# A minibinder against a polymer-forming cytoskeletal protein

The starting design is a 71-residue minibinder directed at the polymer-forming cytoskeletal protein of Comamonas thiooxydans. All structures and outcomes described here are computed rather than measured, and real binding may differ.

Target sequence: MSLKLISRDLLTRPSTKLGRETEFQGEYKTTKKDAGIAVAGKVGANFILGEGSVFYLEASGEAQKCRVEAEIVVIAGHFAGHIVCRTLEILPSAKVEGEITYAEVCVQLGAKVEASHRMIG

Starting binder sequence: GEYLRIKFKEPPGYRIKVEGDDIKMLIVYDNKPIHLIFDRKKYEKAALKAIKLIEKGELKVDKKDAIIIIQ

Co-folded model of the target and the binder:
């Protein structure tokens, strides 16, 4: 009876990292397979990733007015906007607002989720 | 496919998975796992009703096999 959905090893896979001092606005789009991005800074952007992709918002990360399209999304920080993915995990430190679309989600105890849920699949 | 707002008075840990015509939900409430299966076509109303019953302590769960179908 485990609520854990995503292996923690997967969270180290992203090769693109936006560190704590980074502020990013705009759009990040790629069709590259298995692309990954980890965000520890402040972003207000659309992230459009391809097959096998991972988007990870770290505990220090703040994503406001963002849209994220990725295969796997993991949220440990504060996210406001739209998430579209197959697999979503929301960690205990997270706050998620807006709309979340998924085929499978795990919301850990402690997370604050004030979002509309849409299911696909 | 409307967006559904899920609200708990005391938010638990939970999982939701779409499996064909079913939506499967695991809720860990008061240290007890509650397994729910919804018909995907009726999910939005059924899930909200199930959550309210769980919070009131009125949803009965078979200890051995906690799979409940709510219409």
């Amino acid at each position: 009876m485990s609520l854990k959905l995503i292996s923690r090893d997967l969270l180290t896979r992203p090769s693109t990292k936006l560190g704590r001092e980074t502020e990013f606005q705009g759009e990040y789009k790629t069709t590259k397979k298995d692309a990954g991005i980890a965000v520890a800074g402040k972003v207000g952007a659309n992230f459009i990733l391809g097959e096998g992709s991972v988007f990870y918002l770290e505990a220090s990360g703040e994503a406001q007015k963002c849209r994220v399209e990725a295969e796997i999304v993991v949220i440990a920080g504060h996210f406001a906007g739209h998430i579209v993915c197959r697999t979503l995990e929301i960690l205990p430190s997270a706050k998620v607002e807006g709309e979340i679309t998924y085929a499978e989600v795990c919301v850990q105890l402690g997370a604050k989720v004030e979002a509309s849920h849409r299911m696909i699949g | 496919g409307e967006y559904l707002r899920i609200k708990f008075k005391e938010p638990p840990g939970y999982r939701i998975k779409v499996e064909g015509d079913d939506i499967k939900m695991l809720i860990v409430y008061d240290n007890k796992p509650i397994h729910l299966i919804f018909d995907r076509k009726k999910y939005e109303k059924a899930a909200l009703k199930a959550i309210k019953l769980i919070e009131k302590g009125e949803l009965k769960v078979d200890k051995k096999d906690a799979i409940i179908i709510i219409q």

The binder sits on the target by pairing strands. In its second strand, Y14, I16 and V18 form backbone hydrogen bonds with target V107, V105 and A103, while R15 makes a salt bridge with target E104. Its first strand runs beside target S116 to R118. Binder I16, V18, I23 and Y43 gather around target M119, and binder L26, V28 and P33 meet the target's amino terminus at M1 and L3.

## The paired strands and their surroundings

The first mutant combines I to L at position 16 with Y to F at position 43. With these edits in place, predicted binding is far weaker than for the starting design. Binder I16 originally lies against target Y102, V105 and M119, and binder Y43 also touches that methionine. The mutant cannot be placed reliably on the target. Leucine lacks the beta branching that suits a strand, and phenylalanine lacks tyrosine's hydroxyl, so either change could be responsible. Neither is kept.

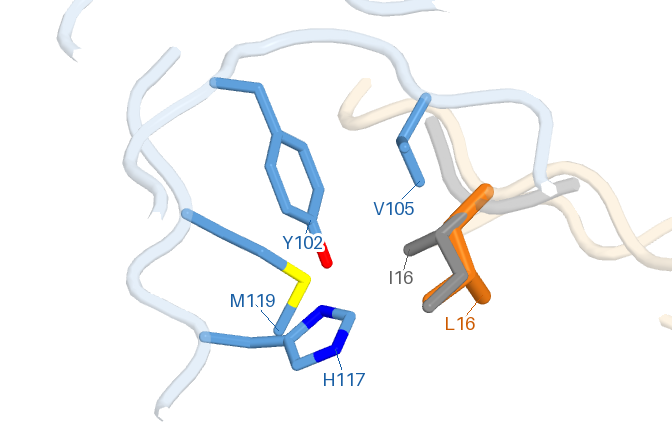
I to L at binder position 16 near target Y102, V105, H117 and M119, with the old side chain gray, the new one orange and target residues blue. Throughout, dashed lines are the polar contacts of just the one model drawn; the text counts only contacts that most of the models share.

Should the binder carry R to K at position 5, its affinity is expected to rise. The arginine rests on target S116, which the lysine only grazes. Binder Y3 gains contact with target H117, and binder R15 loses a hydrogen bond to the backbone of target S2. The shorter side chain may let the first strand settle differently. This mutant becomes the current lead.

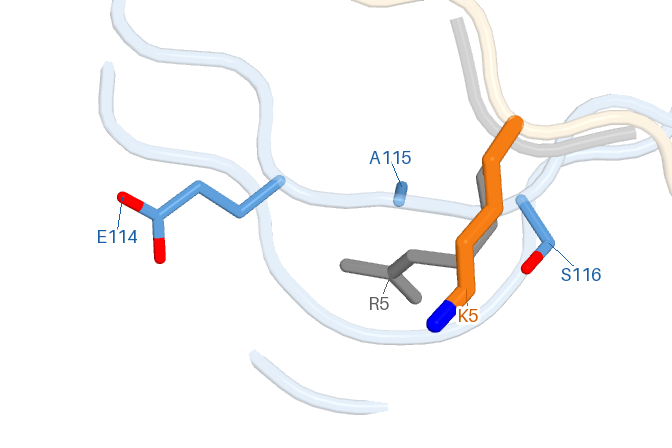
R to K at binder position 5, beside target E114, A115 and S116.

Pairing I to W at position 6 with V to W at position 18 compromises predicted affinity. Binder position 6 loses its contact with target H117, and binder Y3 stops resting on target E99, S116 and H117. Binder W18 keeps the backbone bond to target A103 and reaches Y102, but gives up I120 and G121. The bulky rings may disturb how the strands lie, though their separate effects are unknown. Both are dropped.

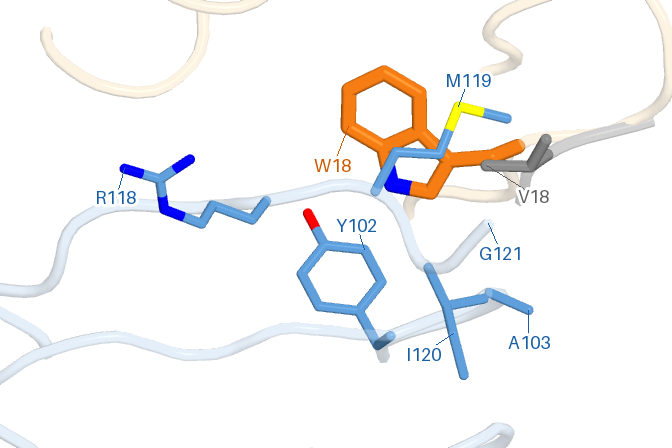
V to W at binder position 18, with target Y102, A103 and R118 to G121.

The model indicates that M to I at position 25 strengthens the interface. Neither side chain makes a lasting target contact from this site in the third strand, so the effect is probably indirect. Binder E10 now meets target L109, and L48 and I51 of the binder helix meet target H117, while binder Y3 loses its packing against the target. Isoleucine may alter the binder's internal fit so that the helix engages. The edit joins the current lead.

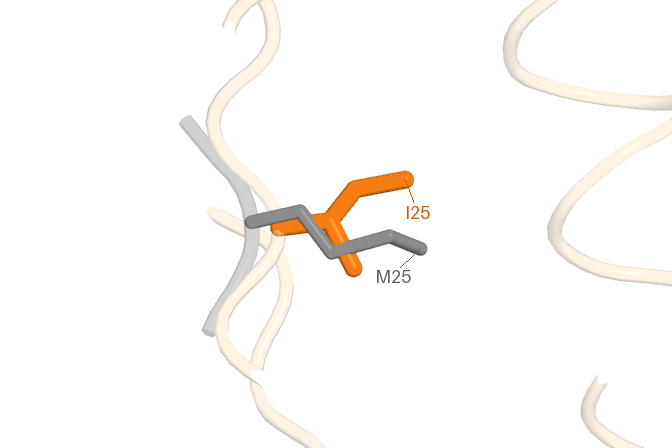
M to I at binder position 25, with no target residue close enough to draw.

The predicted consequence of I to W at position 16 is greatly weakened binding. Isoleucine fits against target Y102 and V105 and pairs with the V105 backbone, whereas the mutant has no dependable bound arrangement. Because this edit is made alone, it suggests that the middle of the paired strand cannot accommodate a large ring. The current lead is unchanged.

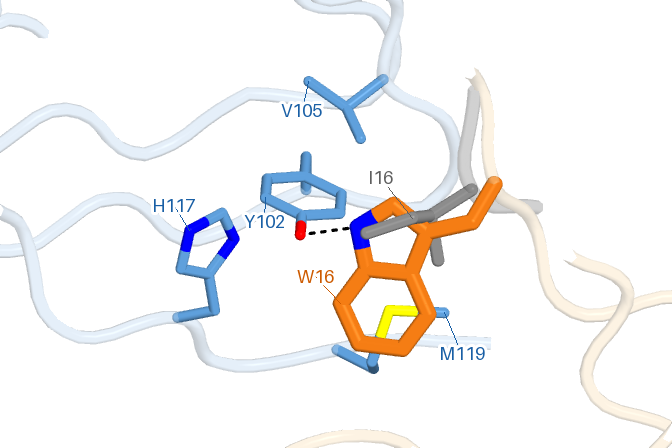
I to W at binder position 16, near target Y102, V105, H117 and M119.

## The helix and the adjoining sheet

With L to S at position 53 and E to Q at position 55 in place, predicted binding is about the same as for the current lead. Binder position 53 has no stable target contact in either form. Like the glutamate, binder Q55 touches target V113 and hydrogen bonds to H117, and it adds a bond to the A115 backbone. Binder L48 also reaches target M119. These additions bring no net advantage, and the pair is not retained.

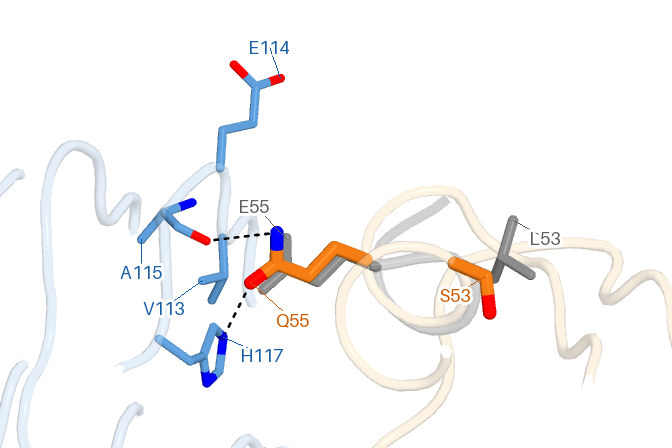
E to Q at binder position 55 and L to S at position 53, with target V113, E114, A115 and H117.

Should the binder carry I to V at position 16 and K to R at position 49, its computed affinity rises. Valine preserves the contacts with target Y102 and V105, including the backbone pairing, while helix position 49 stays out of steady contact. Binder Y14 gains packing against target H117, and binder L48 against target M119. A smaller beta-branched residue may let these neighbours approach, although the arginine could also contribute. Both edits are carried forward.

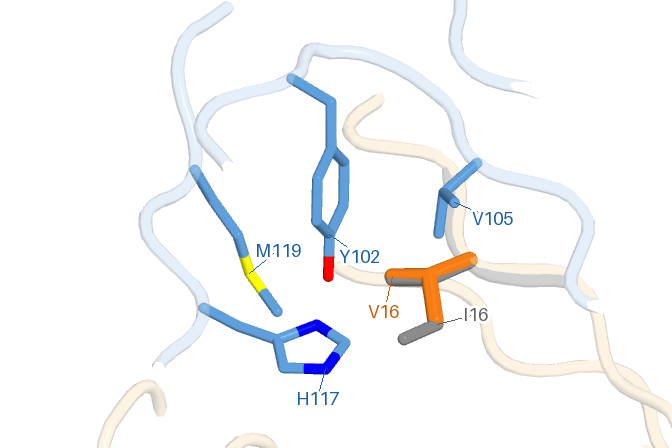
I to V at binder position 16, facing target Y102, V105, H117 and M119.

For P to T at position 33 together with I to T at position 67, predicted affinity is reduced. Binder P33, in the fourth strand, rests on target M1, which threonine scarcely reaches. Position 67, in the sixth strand, has no consistent target contact. Binder V16 gains target M119, but binder L26 loses target L3 and binder K52 loses its bond to the backbone of target A115. Poorer nonpolar packing, at the target's amino terminus or within the binder, may explain the decline. The pair is discarded.

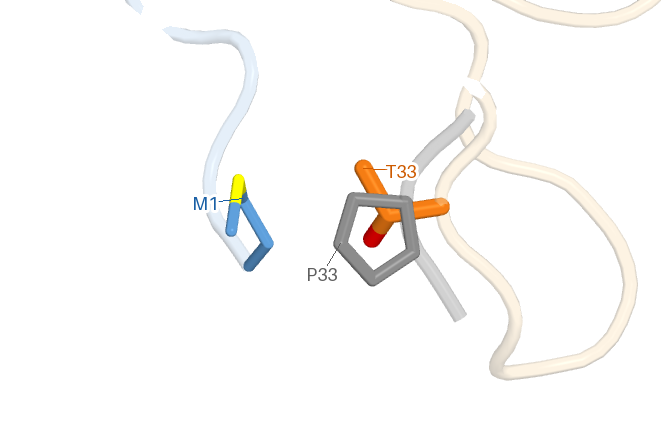
P to T at binder position 33, next to target M1.

According to the model, L to M at position 48 with E to M at position 55 weakens the interface. Binder M48 covers target H117 and M119 as leucine does. Binder M55 touches target V113 and E114 but lacks glutamate's hydrogen bond to H117. New bonds from binder Y14 and R40 accompany the loss of binder V18's contact with target I120 and K52's bond to target A115. The missing polar contacts along the helix are a plausible cause, and neither edit is kept.

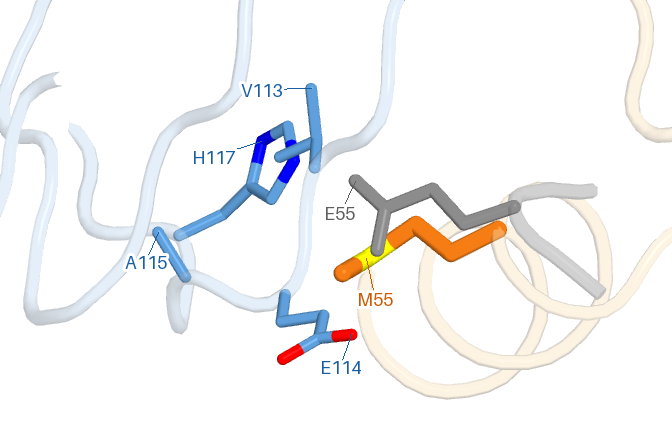
E to M at binder position 55, with target V113, E114, A115 and H117.

## The periphery and the ends of the second strand

The expected consequence of Q to N at position 71 is preserved binding. This terminal binder residue has no persistent target contact as either amide, so shortening it probably matters little. The current lead keeps glutamine.

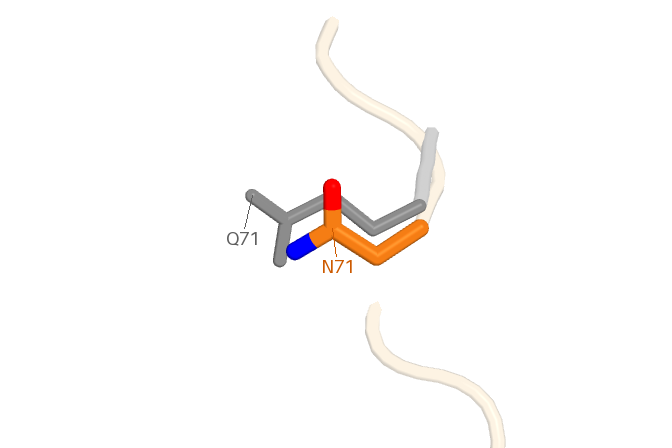
Q to N at binder position 71, with no target residue near enough to show.

With Y to K at position 14 and V to A at position 18 in place, modelled binding is far weaker than for the current lead. Both original residues pair with the target backbone. Binder Y14 also covers target V107 and H117, and binder V18 covers target M119 and I120. No trustworthy complex emerges for the mutant. Stripping nonpolar surface from both ends of the strand probably undermines the pairing, but the two effects cannot be separated. Both edits are rejected.

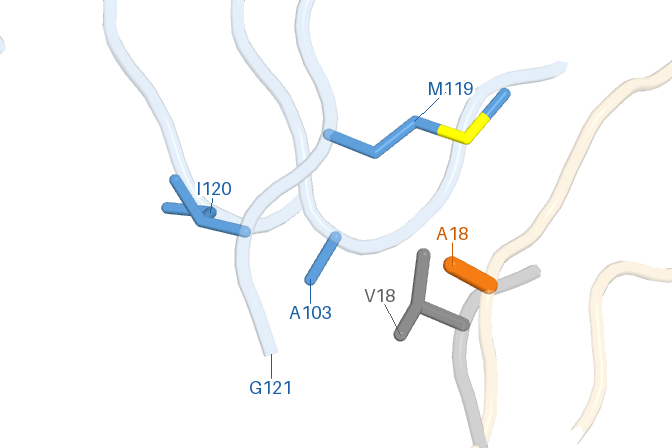
V to A at binder position 18, laid onto the earlier design's pose beside target A103, M119, I120 and G121.

Should the binder carry K to R at position 52, its affinity is predicted to hold steady. The lysine in the helix hydrogen bonds to the backbone of target A115, whereas arginine finds no regular partner. That bond therefore appears dispensable on its own. Lysine remains in the current lead.

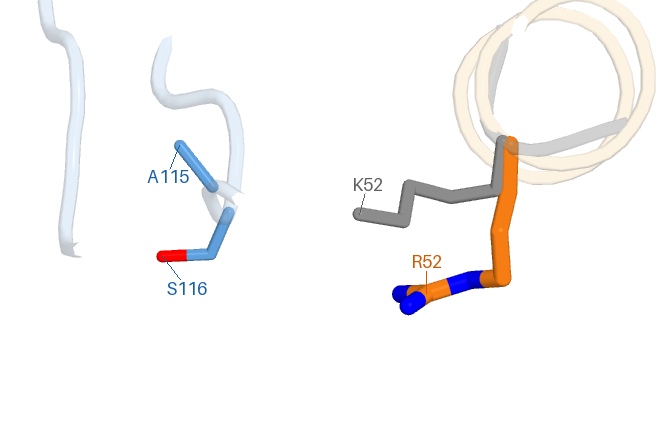
K to R at binder position 52, near target A115 and S116.

For K to T at position 5 combined with I to V at position 34, predicted affinity is improved. These sites lie in the binder's first and fourth strands, and neither holds a target contact before or after. Threonine's preference for strands might help the fold, but the contacts do not explain the gain. Both edits enter the current lead.

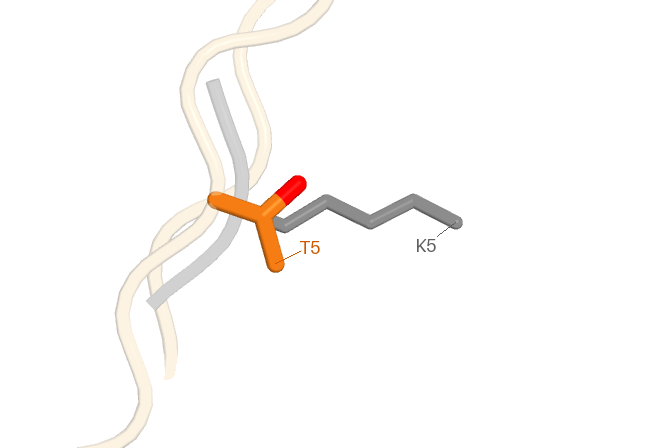
K to T at binder position 5, with no target residue within drawing range.

## Around target H117 and beyond

The model suggests that L to Q at position 48 with E to R at position 55 weakens the interface. Binder Q48 exchanges leucine's packing against target H117 and M119 for a hydrogen bond to the H117 backbone. Binder R55 only brushes target V113 and E114 and loses the bond to H117, though binder V16 gains target M119. The helix seems to lose both a nonpolar anchor and a well-placed acceptor. The pair is set aside.

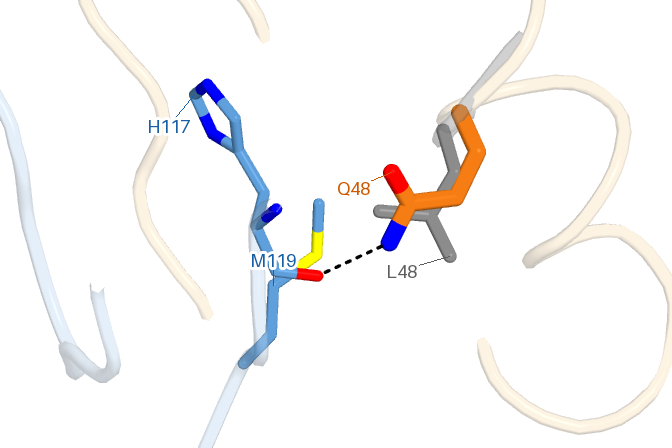
L to Q at binder position 48, with target H117 and M119.

The computed consequence of I to L at position 23 with E to L at position 55 is much weaker binding. Binder L23 still meets target M119. Binder L55 retains target V113, but its side chain cannot hydrogen bond to H117. Binder Y14 and R40 gain bonds to target H117 and I120, while binder V18 loses I120. As with methionine, a nonpolar residue at 55 appears unsuitable, although losing beta branching in the third strand may add to the cost. Neither edit is adopted.

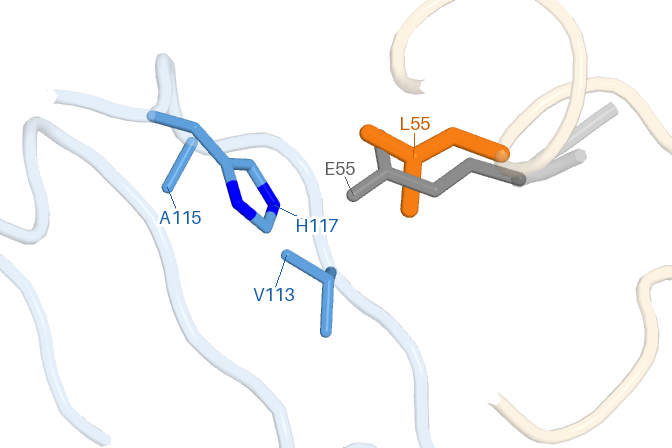
E to L at binder position 55, beside target V113, A115 and H117.

With E to Q at position 55 alone, predicted binding is weaker than for the current lead. Glutamine again keeps the contacts with target V113 and H117 and adds a bond to the A115 backbone. However, binder V18 loses target I120, and binder L48 loses target M119. The earlier neutral result involved a different lead and a second edit, so the effect seems to depend on context. Here glutamate's charge or geometry may matter beyond the hydrogen bond, and it stays.

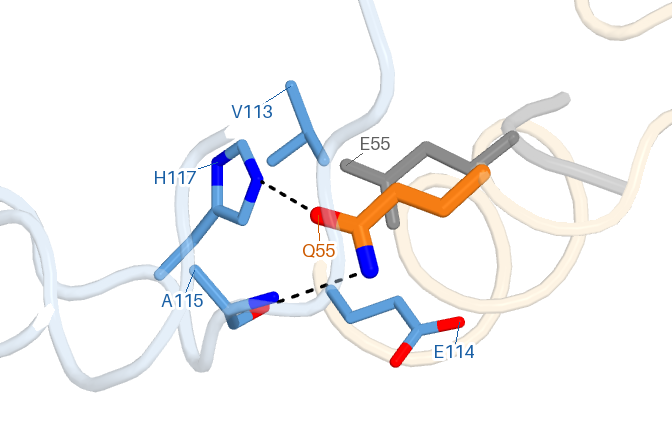
E to Q at binder position 55, near target V113, E114, A115 and H117.

Should the binder carry I to Q at position 70, its affinity is expected to rise. Neither residue engages the target steadily from this site in the sixth strand. A polar side chain may suit the binder's own surface better, but no contact accounts for the result. The edit is kept.

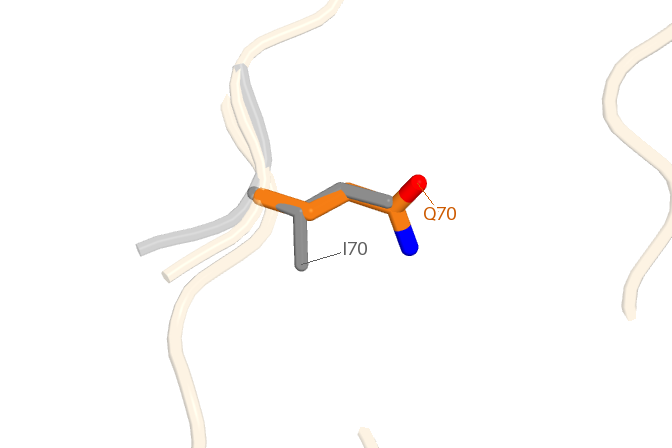
I to Q at binder position 70, with no target residue close enough to appear.

## The interface as a whole

This last mutant is the best design overall, with predicted binding far stronger than at the start. It carries R to T at position 5, I to V at position 16, M to I at position 25, I to V at position 34, K to R at position 49 and I to Q at position 70.

Final binder sequence: GEYLTIKFKEPPGYRVKVEGDDIKILIVYDNKPVHLIFDRKKYEKAALRAIKLIEKGELKVDKKDAIIIQQ

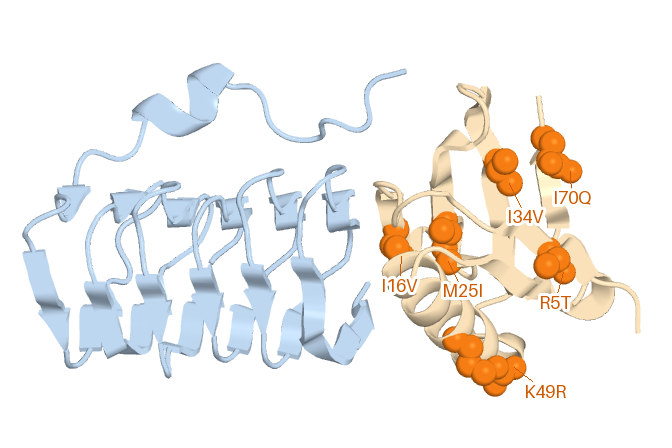
The whole final complex, with the target pale blue, the binder pale orange and side chains that differ from the start as orange spheres.

The predictions favor a binder strand paired with target A103 to V107, carrying tyrosine at 14, arginine at 15 opposite target E104, and compact beta-branched residues at 16 and 18. Nonpolar binder residues at 16, 18, 23 and 48 surround target M119, while those at 26, 28 and 33 cover target M1 and L3. In the helix, the favored arrangement places binder L48 and I51 against target H117, with glutamate at 55 hydrogen bonding to it. The first strand no longer contributes steady contacts, and several gains come from sites outside the interface.

The predictions argue against tryptophan at binder position 16 and against replacing glutamate at 55. On the less certain evidence of paired edits, they also discourage leucine at 16 or 23, lysine at 14, a much larger or smaller residue at 18, and polar replacements at 33 or 48.